# Side-chain swaps in a nanobody against a Bacillota anti-sigma factor antagonist

Target, the anti-sigma factor antagonist: MPLTVKKQGEKLVASIRGDIDHHSALALRNAIDEAISRFRSKTLVLDFSEVTFMDSSGVGLVLGRYRNICAYGGELELRGLSLRHMKIMKLSGIEKIAKIKGGEENVKAAK

Starting nanobody (VHH): QVQLQESGGGLVQAGGSLRLSCAASGNSDSLDLMGWYRQAPGKEREFVAAILRAGYTDYADSVKGRFTISRDNAKNTVYLQMNSLKPEDTAVYYCASIPSNYWGQGTQVTVSS

Here is the predicted structure of the unmutated complex.
Amino acid sequence: MPLTVKKQGEKLVASIRGDIDHHSALALRNAIDEAISRFRSKTLVLDFSEVTFMDSSGVGLVLGRYRNICAYGGELELRGLSLRHMKIMKLSGIEKIAKIKGGEENVKAAK
Amino acid sequence: QVQLQESGGGLVQAGGSLRLSCAASGNSDSLDLMGWYRQAPGKEREFVAAILRAGYTDYADSVKGRFTISRDNAKNTVYLQMNSLKPEDTAVYYCASIPSNYWGQGTQVTVSS
């Protein structure tokens, strides 16, 4: 399975490996949503460290997970984004709804 | 404080189309993720569609391909274009901010066979 989900304290960490595209996104969202429903952790972490390719399906994957966790007041964190993938997430507006680790030093300067 | 007002509901024959609008007023800087929900008589409110300020969307499987959510950020207005309507789409449609939980009062959509 190109997905590993582990509970770490108050965080649920979903580590994604390989490609995120329209073929893989369905299975990824179903598996992550099952874990969200089961644990309802305060923070969902999506770890992109081993993601090799990501198209706009990656933005949709993040958006849908955010919508699900905010139903119970949860928070979303993104980790391990490459510079290219981080740019995609920032241009899409995802940084307005999720915390992105590894890029925080430039948020105030950009404004 | 945000106020949301829906419009565009009505009665339409199956196979027809309607376009809903949701105008936001007040402090709209916090309306990054907006959505539509619906509630049929005797049913729980269900998710229909959501849109980020930058235009990225998410849809319930039951409406994907038939409904299109869009927004005009200059007007702080969100739209739901509903095509190929079915009687099971009959519901009160609500506009909402996500996660701020601001909700409109709802607009009735009735699809006759």
């Amino acid at each position: 399975m190109p997905l590993t989900v582990k509970k770490q304290g108050e965080k649920l960490v979903a580590s994604i490996r390989g490609d995120i595209d329209h073929h893989s996104a369905l299975a990824l969202r179903n598996a992550i949503d099952e874990a969200i429903s089961r644990f309802r952790s305060k923070t969902l972490v999506l770890d992109f460290s081993e993601v090799t390719f990501m198209d706009s399906s990656g933005v949709g994957l993040v958006l849908g997970r955010y919508r699900n966790i905010c139903a119970y007041g949860g928070e979303l964190e993104l980790r391990g984004l490459s510079l290219r993938h981080m740019k995609i997430m920032k241009l899409s507006g995802i940084e307005k709804i999720a915390k992105i680790k590894g890029g925080e030093e430039n948020v105030k300067a950009a404004k | 404080q945000v106020q949301l007002q829906e419009s565009g509901g009505g009665l339409v024959q199956a196979g027809g189309s309607l376009r809903l609008s949701c105008a936001a007023s007040g402090n709209s800087d916090s309306l990054d993720l907006m959505g539509w929900y619906r509630q049929a008589p005797g049913k729980e409110r269900e998710f229909v569609a959501a849109i980020l300020r930058a235009g990225y969307t998410d849809y319930a499987d039951s409406v994907k391909g038939r409904f299109t959510i869009s927004r005009d950020n200059a007007k702080n207005t969100v739209y739901l274009q509903m095509n190929s309507l079915k009687p099971e789409d009959t519901a009160v449609y609500y506009c909402a901010s996500i996660p701020s939980n601001y909700w409109g009062q709802g607009t009735q959509v009735t699809v006759s066979s």

The site was mostly helical, with the target's nonpolar Val59, Leu63, Ile94 and Ile97 accompanied by Ser92, Tyr66 and the basic Arg29, Arg67 and Lys96. The binder approached it mainly through CDR1 and CDR2, while its framework residues Phe47 and Asp61 met Arg67 and Arg29, respectively. Numbering is sequential along each chain, not by an antibody scheme.

Nothing was measured in a lab: every structure and every outcome was computed. Each design was compared with the running best, initially the starting nanobody, and all swaps were in the binder.

## Y56F

Tyr56 in CDR2 lay against the target's Val59 and Ser92. Removing its hydroxyl was predicted to be tolerated, and the running best stayed unchanged. Phe56 kept both contacts and added the target's Ser56, suggesting that the hydroxyl contributed little.

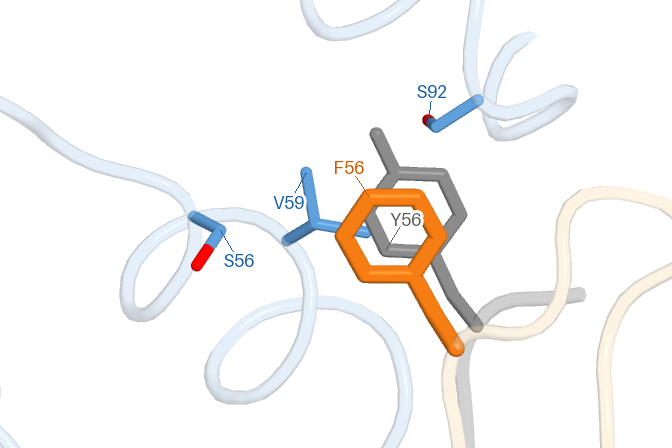
Y56F beside the target's Ser56, Val59 and Ser92, with the old side chain gray, the new one orange and target residues blue. The close-ups each come from a single predicted structure, whose polar contacts are dashed; the text goes by what most predictions agree on, which may be fewer bonds.

## D32Q+L52F+A54S

Asp32 in CDR1 touched the target's Lys96, while in CDR2 Leu52 met Leu63 and Ile94, and Ala54 met Ser92. The design underperformed badly in silico and could not be placed reliably on the target. A rigid ring at 52 may have crowded the nonpolar patch, but the swaps were not separated.

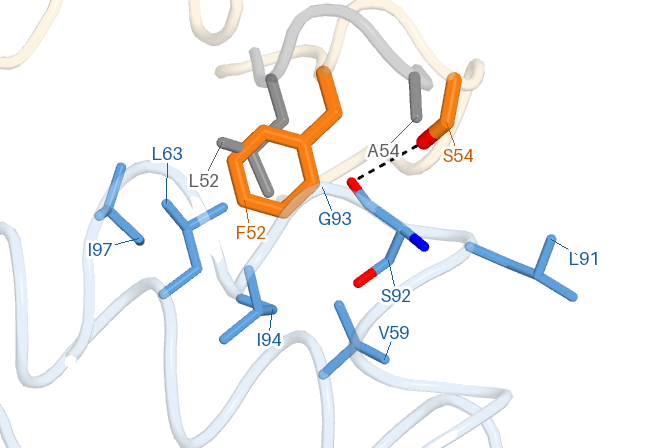
L52F and A54S near the target's Leu63, Ser92 and Ile94.

## D32K+I98L+P99T

Asp32 bordered the target's Lys96. In CDR3, Ile98 grazed the target's Tyr66, and Pro99 grazed Tyr66 and Cys70. This combination was inferior by the score. Leu98 reached Arg67, and Tyr56 gained Leu63 and a hydrogen bond to the target's Ser56 backbone. However, Asp58 left Leu63, and Asp61 lost its salt bridge to Arg29. That loss, or placing Lys32 against the like-charged Lys96, may have outweighed the additions.

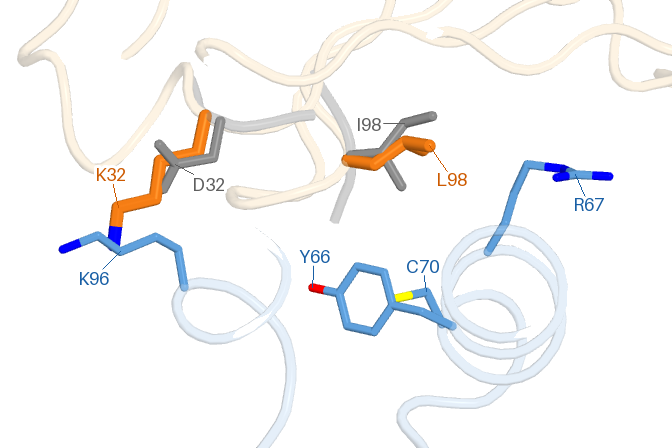
D32K and I98L with the target's Tyr66, Arg67, Cys70 and Lys96.

## D32E+A54Y+Y56S

Asp32 contacted the target's Lys96, Ala54 its Ser92, and Tyr56 both Val59 and Ser92. The prediction was essentially unchanged, so the swaps were not kept. Glu32 stayed on Lys96, Ser56 made only marginal contacts, and Tyr54 covered Ser92 and Gly93. The binder's Ile98 also gained Arg67 and Cys70. The added packing may have offset the missing ring at 56.

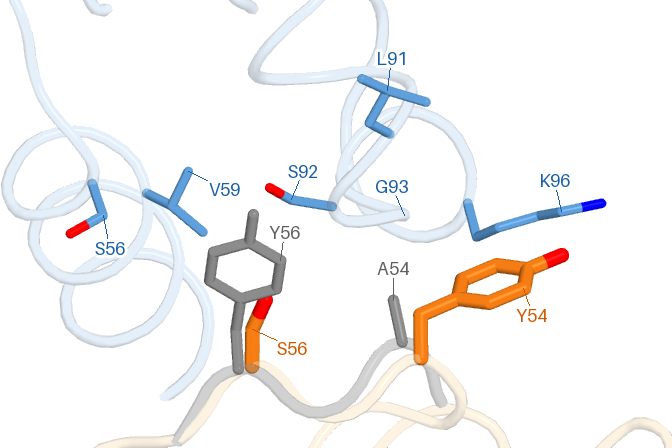
A54Y and Y56S near the target's Val59, Ser92 and Gly93.

## D32Y+L52I+D58Y

Asp32 sat by the target's Lys96, and Leu52 by Leu63 and Ile94. Asp58 in CDR2 touched Leu63 and formed a salt bridge with Arg67. The swaps were predicted to be severely damaging, leaving no dependable binding arrangement. Losing the charge opposite Arg67 and moving the side-chain branch at 52 were both plausible causes.

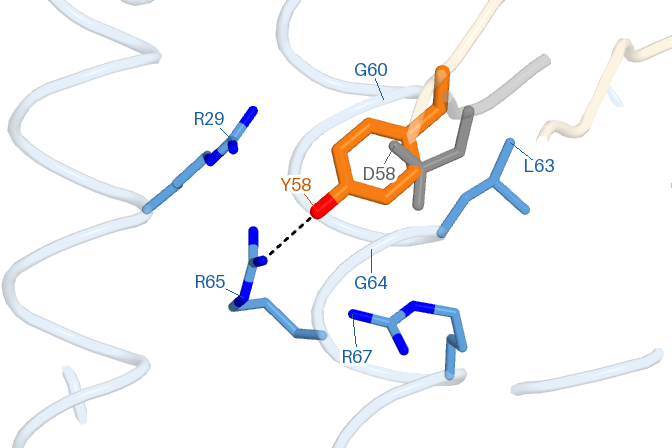
D58Y near the target's Arg29, Leu63 and Arg67.

## D29R+L52R+A54N

The binder's Asp29 in CDR1 had no steady partner, whereas Leu52 rested on the target's Leu63 and Ile94, and Ala54 on Ser92. A large predicted loss followed, and the complex could not be modelled with confidence. Arginine at 52 would bring a charge onto nonpolar surface, although its effect was not isolated.

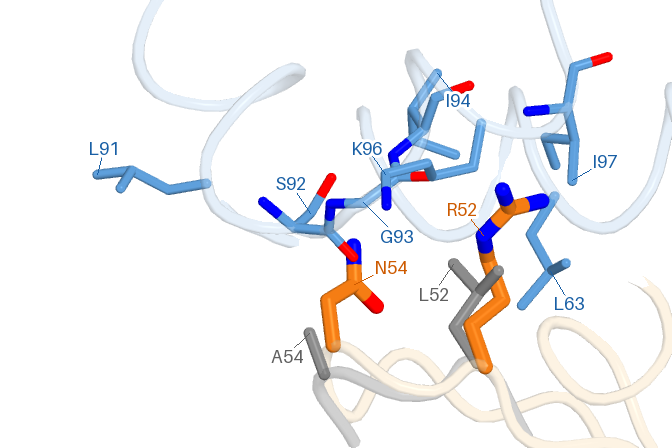
L52R and A54N, laid onto the earlier design's pose, near the target's Leu63, Ser92 and Ile94.

## A54L

Ala54 held its methyl group against the target's Ser92. Leucine underperformed in silico, only brushing Leu91 and Ser92. Since tyrosine had been accommodated here alongside other swaps, poor shape seemed a likelier explanation than size alone.

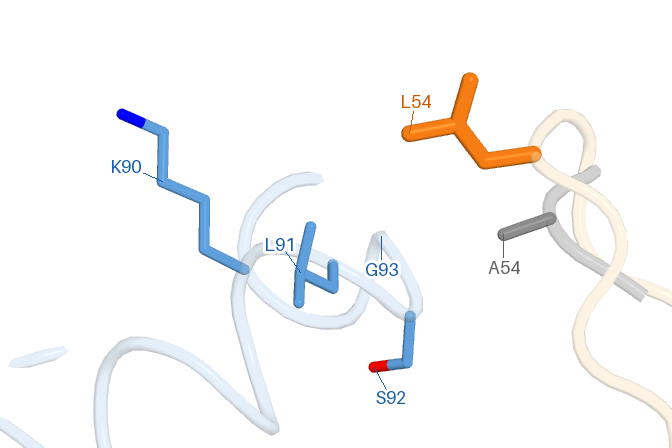
A54L beside the target's Leu91 and Ser92.

## D32Y

Asp32 lay against the target's Lys96 without a salt bridge. Tyrosine scored about level with it and was not adopted. Tyr32 kept the contact, implying that a negative charge was unnecessary here and that the failure of D32Y+L52I+D58Y probably involved the other swaps.

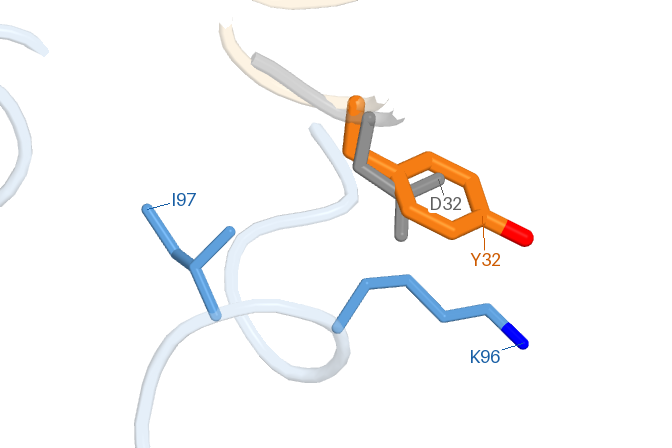
D32Y with the target's Lys96 and Ile97.

## S28I+L33Y+Y56F

In CDR1, Ser28 had no consistent contact, and Leu33 leaned on the target's Leu63 and Tyr66. Tyr56 touched Val59 and Ser92. The design outperformed the starting nanobody in silico and became the running best. Tyr33 kept both partners and reached the target's Ile97, Phe56 added Ser56, and Ile28 still had no steady partner. Broader packing by the ring at 33 was a plausible contribution, given that Y56F alone had been neutral, but the gain could be assigned only to the set.

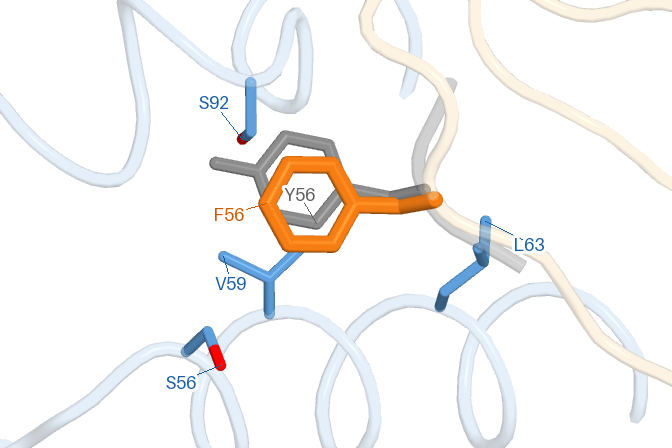
Y56F with the target's Ser56, Val59, Leu63 and Ser92.

## A54L with Ile28, Tyr33 and Phe56

Ala54 still contacted the target's Ser92 in the running best. Leucine was predicted to destabilize this complex greatly, and no reliable placement emerged. The result reinforced the inference that its branched shape fitted poorly beside Ser92.

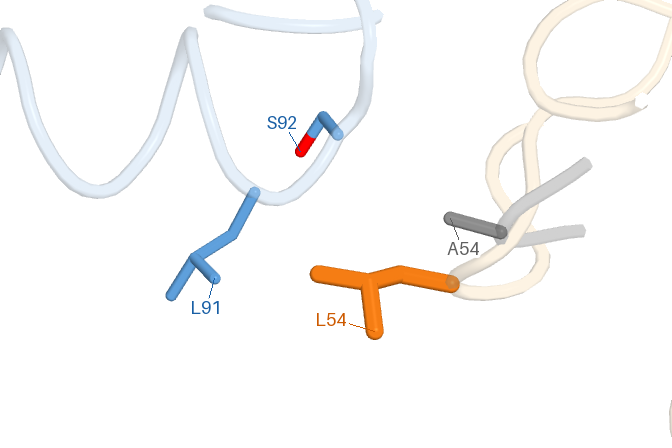
A54L next to the target's Leu91 and Ser92.

## Y33H+T57K+D58Y

Tyr33 spanned the target's Leu63, Tyr66 and Ile97. Thr57 in CDR2 skimmed Leu63, and Asp58 touched Leu63 while pairing with Arg67. The design was far inferior by the score, with its position on the target unresolved. It shrank the ring at 33, removed an acid and added a positive charge near a basic site, any of which could have hurt.

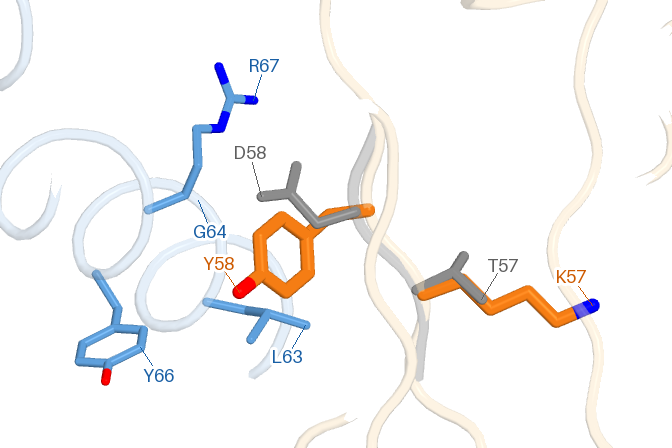
T57K and D58Y, laid onto the earlier design's pose, near the target's Leu63, Tyr66 and Arg67.

## F56I

Phe56 covered the target's Ser56, Val59 and Ser92. Isoleucine brought a large predicted loss and no trustworthy model of the complex. Hydrophobicity alone was apparently insufficient, perhaps because a short, branched side chain could not cover the surface as a flat ring did.

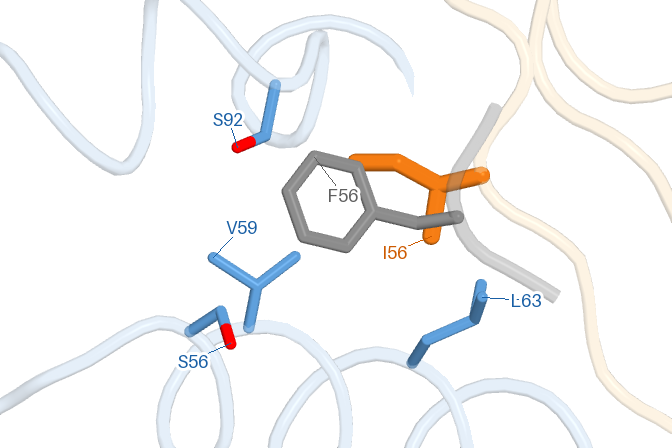
F56I with the target's Ser56, Val59, Leu63 and Ser92.

## Y33I+T57I+D58E

Tyr33 contacted the target's Leu63, Tyr66 and Ile97, Thr57 was at the edge of Leu63, and Asp58 met Leu63 and Arg67. These swaps were predicted to be highly damaging, and the docking was uncertain. Reduced reach at 33 or a longer acid at 58 might have disturbed the fit, but no single swap could be blamed.

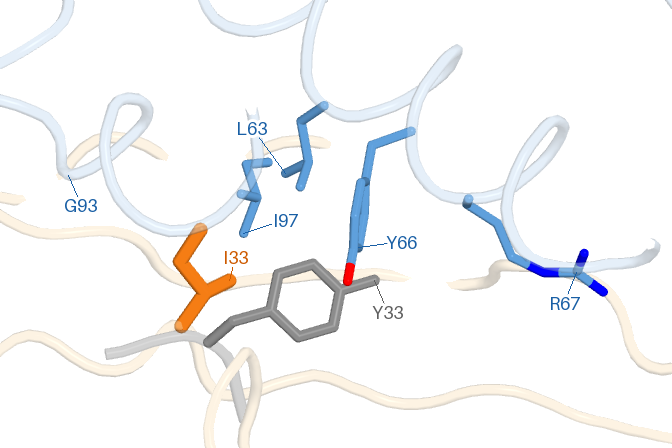
Y33I among the target's Leu63, Tyr66, Arg67 and Ile97.

## D58E

Asp58 combined contact with the target's Leu63 and a salt bridge to Arg67. Lengthening it by one methylene was predicted to destabilize the complex. Glu58 preserved the bridge but lost Leu63, and Tyr33 lost Ile97, although Pro99 gained Tyr66. The longer acid may have maintained the charge pair at the expense of neighboring packing.

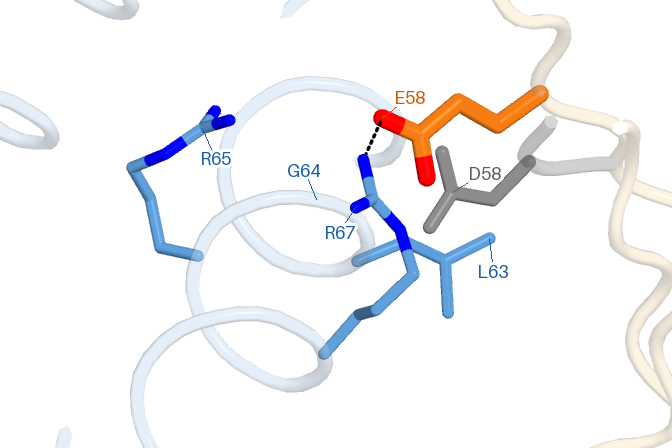
D58E near the target's Leu63 and Arg67.

## F56M

The Phe56 ring touched the target's Ser56, Val59 and Ser92. Methionine was inferior by the score. It retained Ser56 and Val59 but missed Ser92, suggesting that a flexible chain only partly replaced the ring.

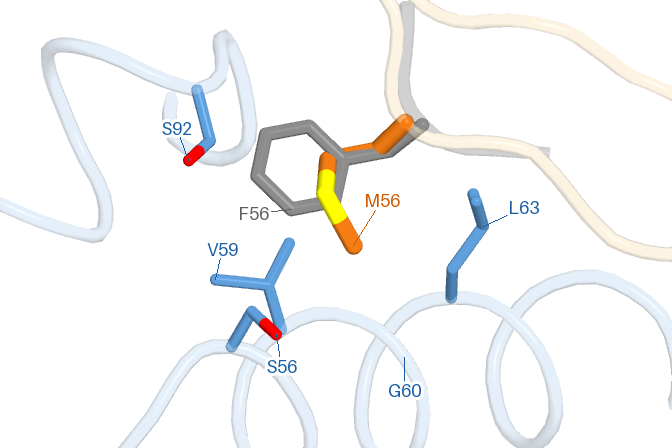
F56M near the target's Ser56, Val59 and Ser92.

## P99S

In the running best, Pro99 of CDR3 rested on the target's Ile97. Serine was predicted to be advantageous and was carried forward. Ser99 lay against Tyr66, Tyr33 gained packing and a hydrogen bond with Arg67, and Leu52 reached Ser92. Meanwhile, Ala54 lost Ser92 and Asp58 lost Leu63. Releasing proline's backbone constraint may have let the loops settle more favorably.

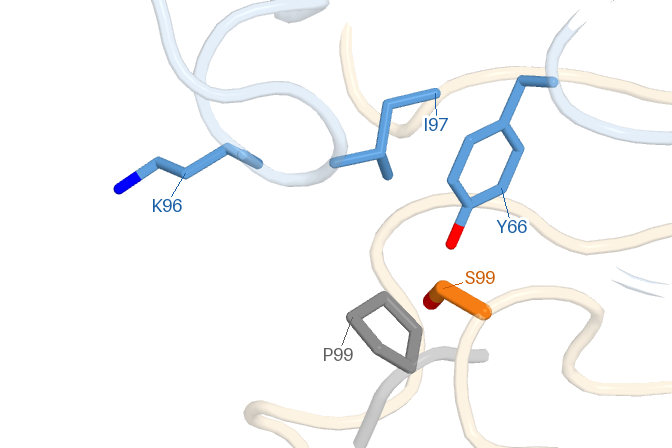
P99S with the target's Tyr66, Lys96 and Ile97.

## I98F

The binder's Ile98 in CDR3 lay along the target's Arg67. Phenylalanine underperformed by a wide margin in silico and was not kept. Phe98 still touched Arg67, so the contacts did not explain the loss.

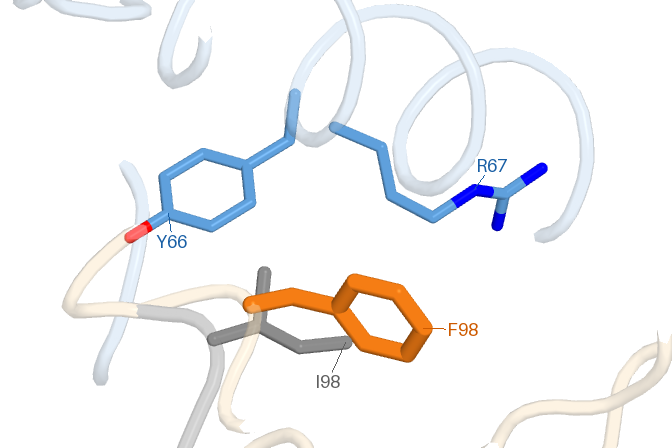
I98F beside the target's Tyr66 and Arg67.

## Final design

The best design overall carried S28I+L33Y+Y56F+P99S. It was far superior to the starting nanobody by the score, although its predicted interface was only moderately confident.

Final nanobody: QVQLQESGGGLVQAGGSLRLSCAASGNIDSLDYMGWYRQAPGKEREFVAAILRAGFTDYADSVKGRFTISRDNAKNTVYLQMNSLKPEDTAVYYCASISSNYWGQGTQVTVSS

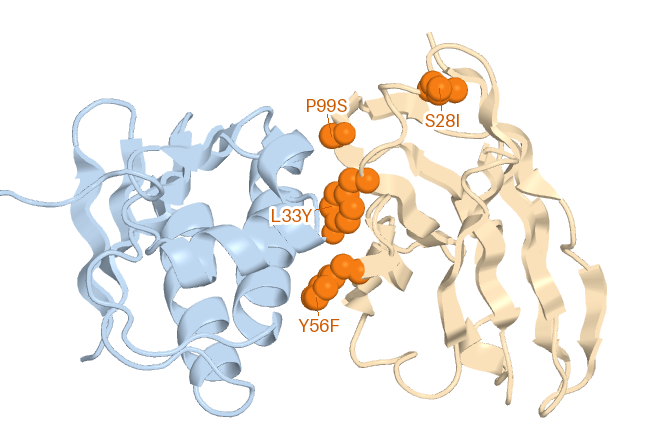
The whole final complex, with the target pale blue, the binder pale orange and side chains that differ from the start as orange spheres.

## What the predictions favored

The predictions favored nonpolar and aromatic cover around the target's Leu63. The binder's Tyr33 spanned Leu63, Tyr66, Arg67 and Ile97, Leu52 met Leu63 and Ser92, and Phe56 covered Val59, Gly60 and Leu63. Position 56 preferred phenylalanine or tyrosine to isoleucine or methionine, and serine was tolerated in a combination that put a ring at 54. Every design replacing Leu52 or Tyr33 scored far worse, though each contained other swaps.

The target's arginines were matched by acids, with Asp58 opposite Arg67 and Asp61 opposite Arg29. Aspartate was preferred to glutamate at 58, and both combinations with tyrosine there fared badly. The binder's Phe47 and Ile98 also packed along Arg67, which accepted a hydrogen bond or donated one in its pairing with Tyr33. Serine was favored over proline at 99, beside Tyr66, while position 32, beside Lys96, tolerated either an acid or tyrosine.

The clearest swaps to avoid, each predicted to be damaging alone, were leucine at 54, isoleucine or methionine at 56, glutamate at 58 and phenylalanine at 98. Added positive charge also appeared only in designs with predicted losses, though it was never tested in isolation.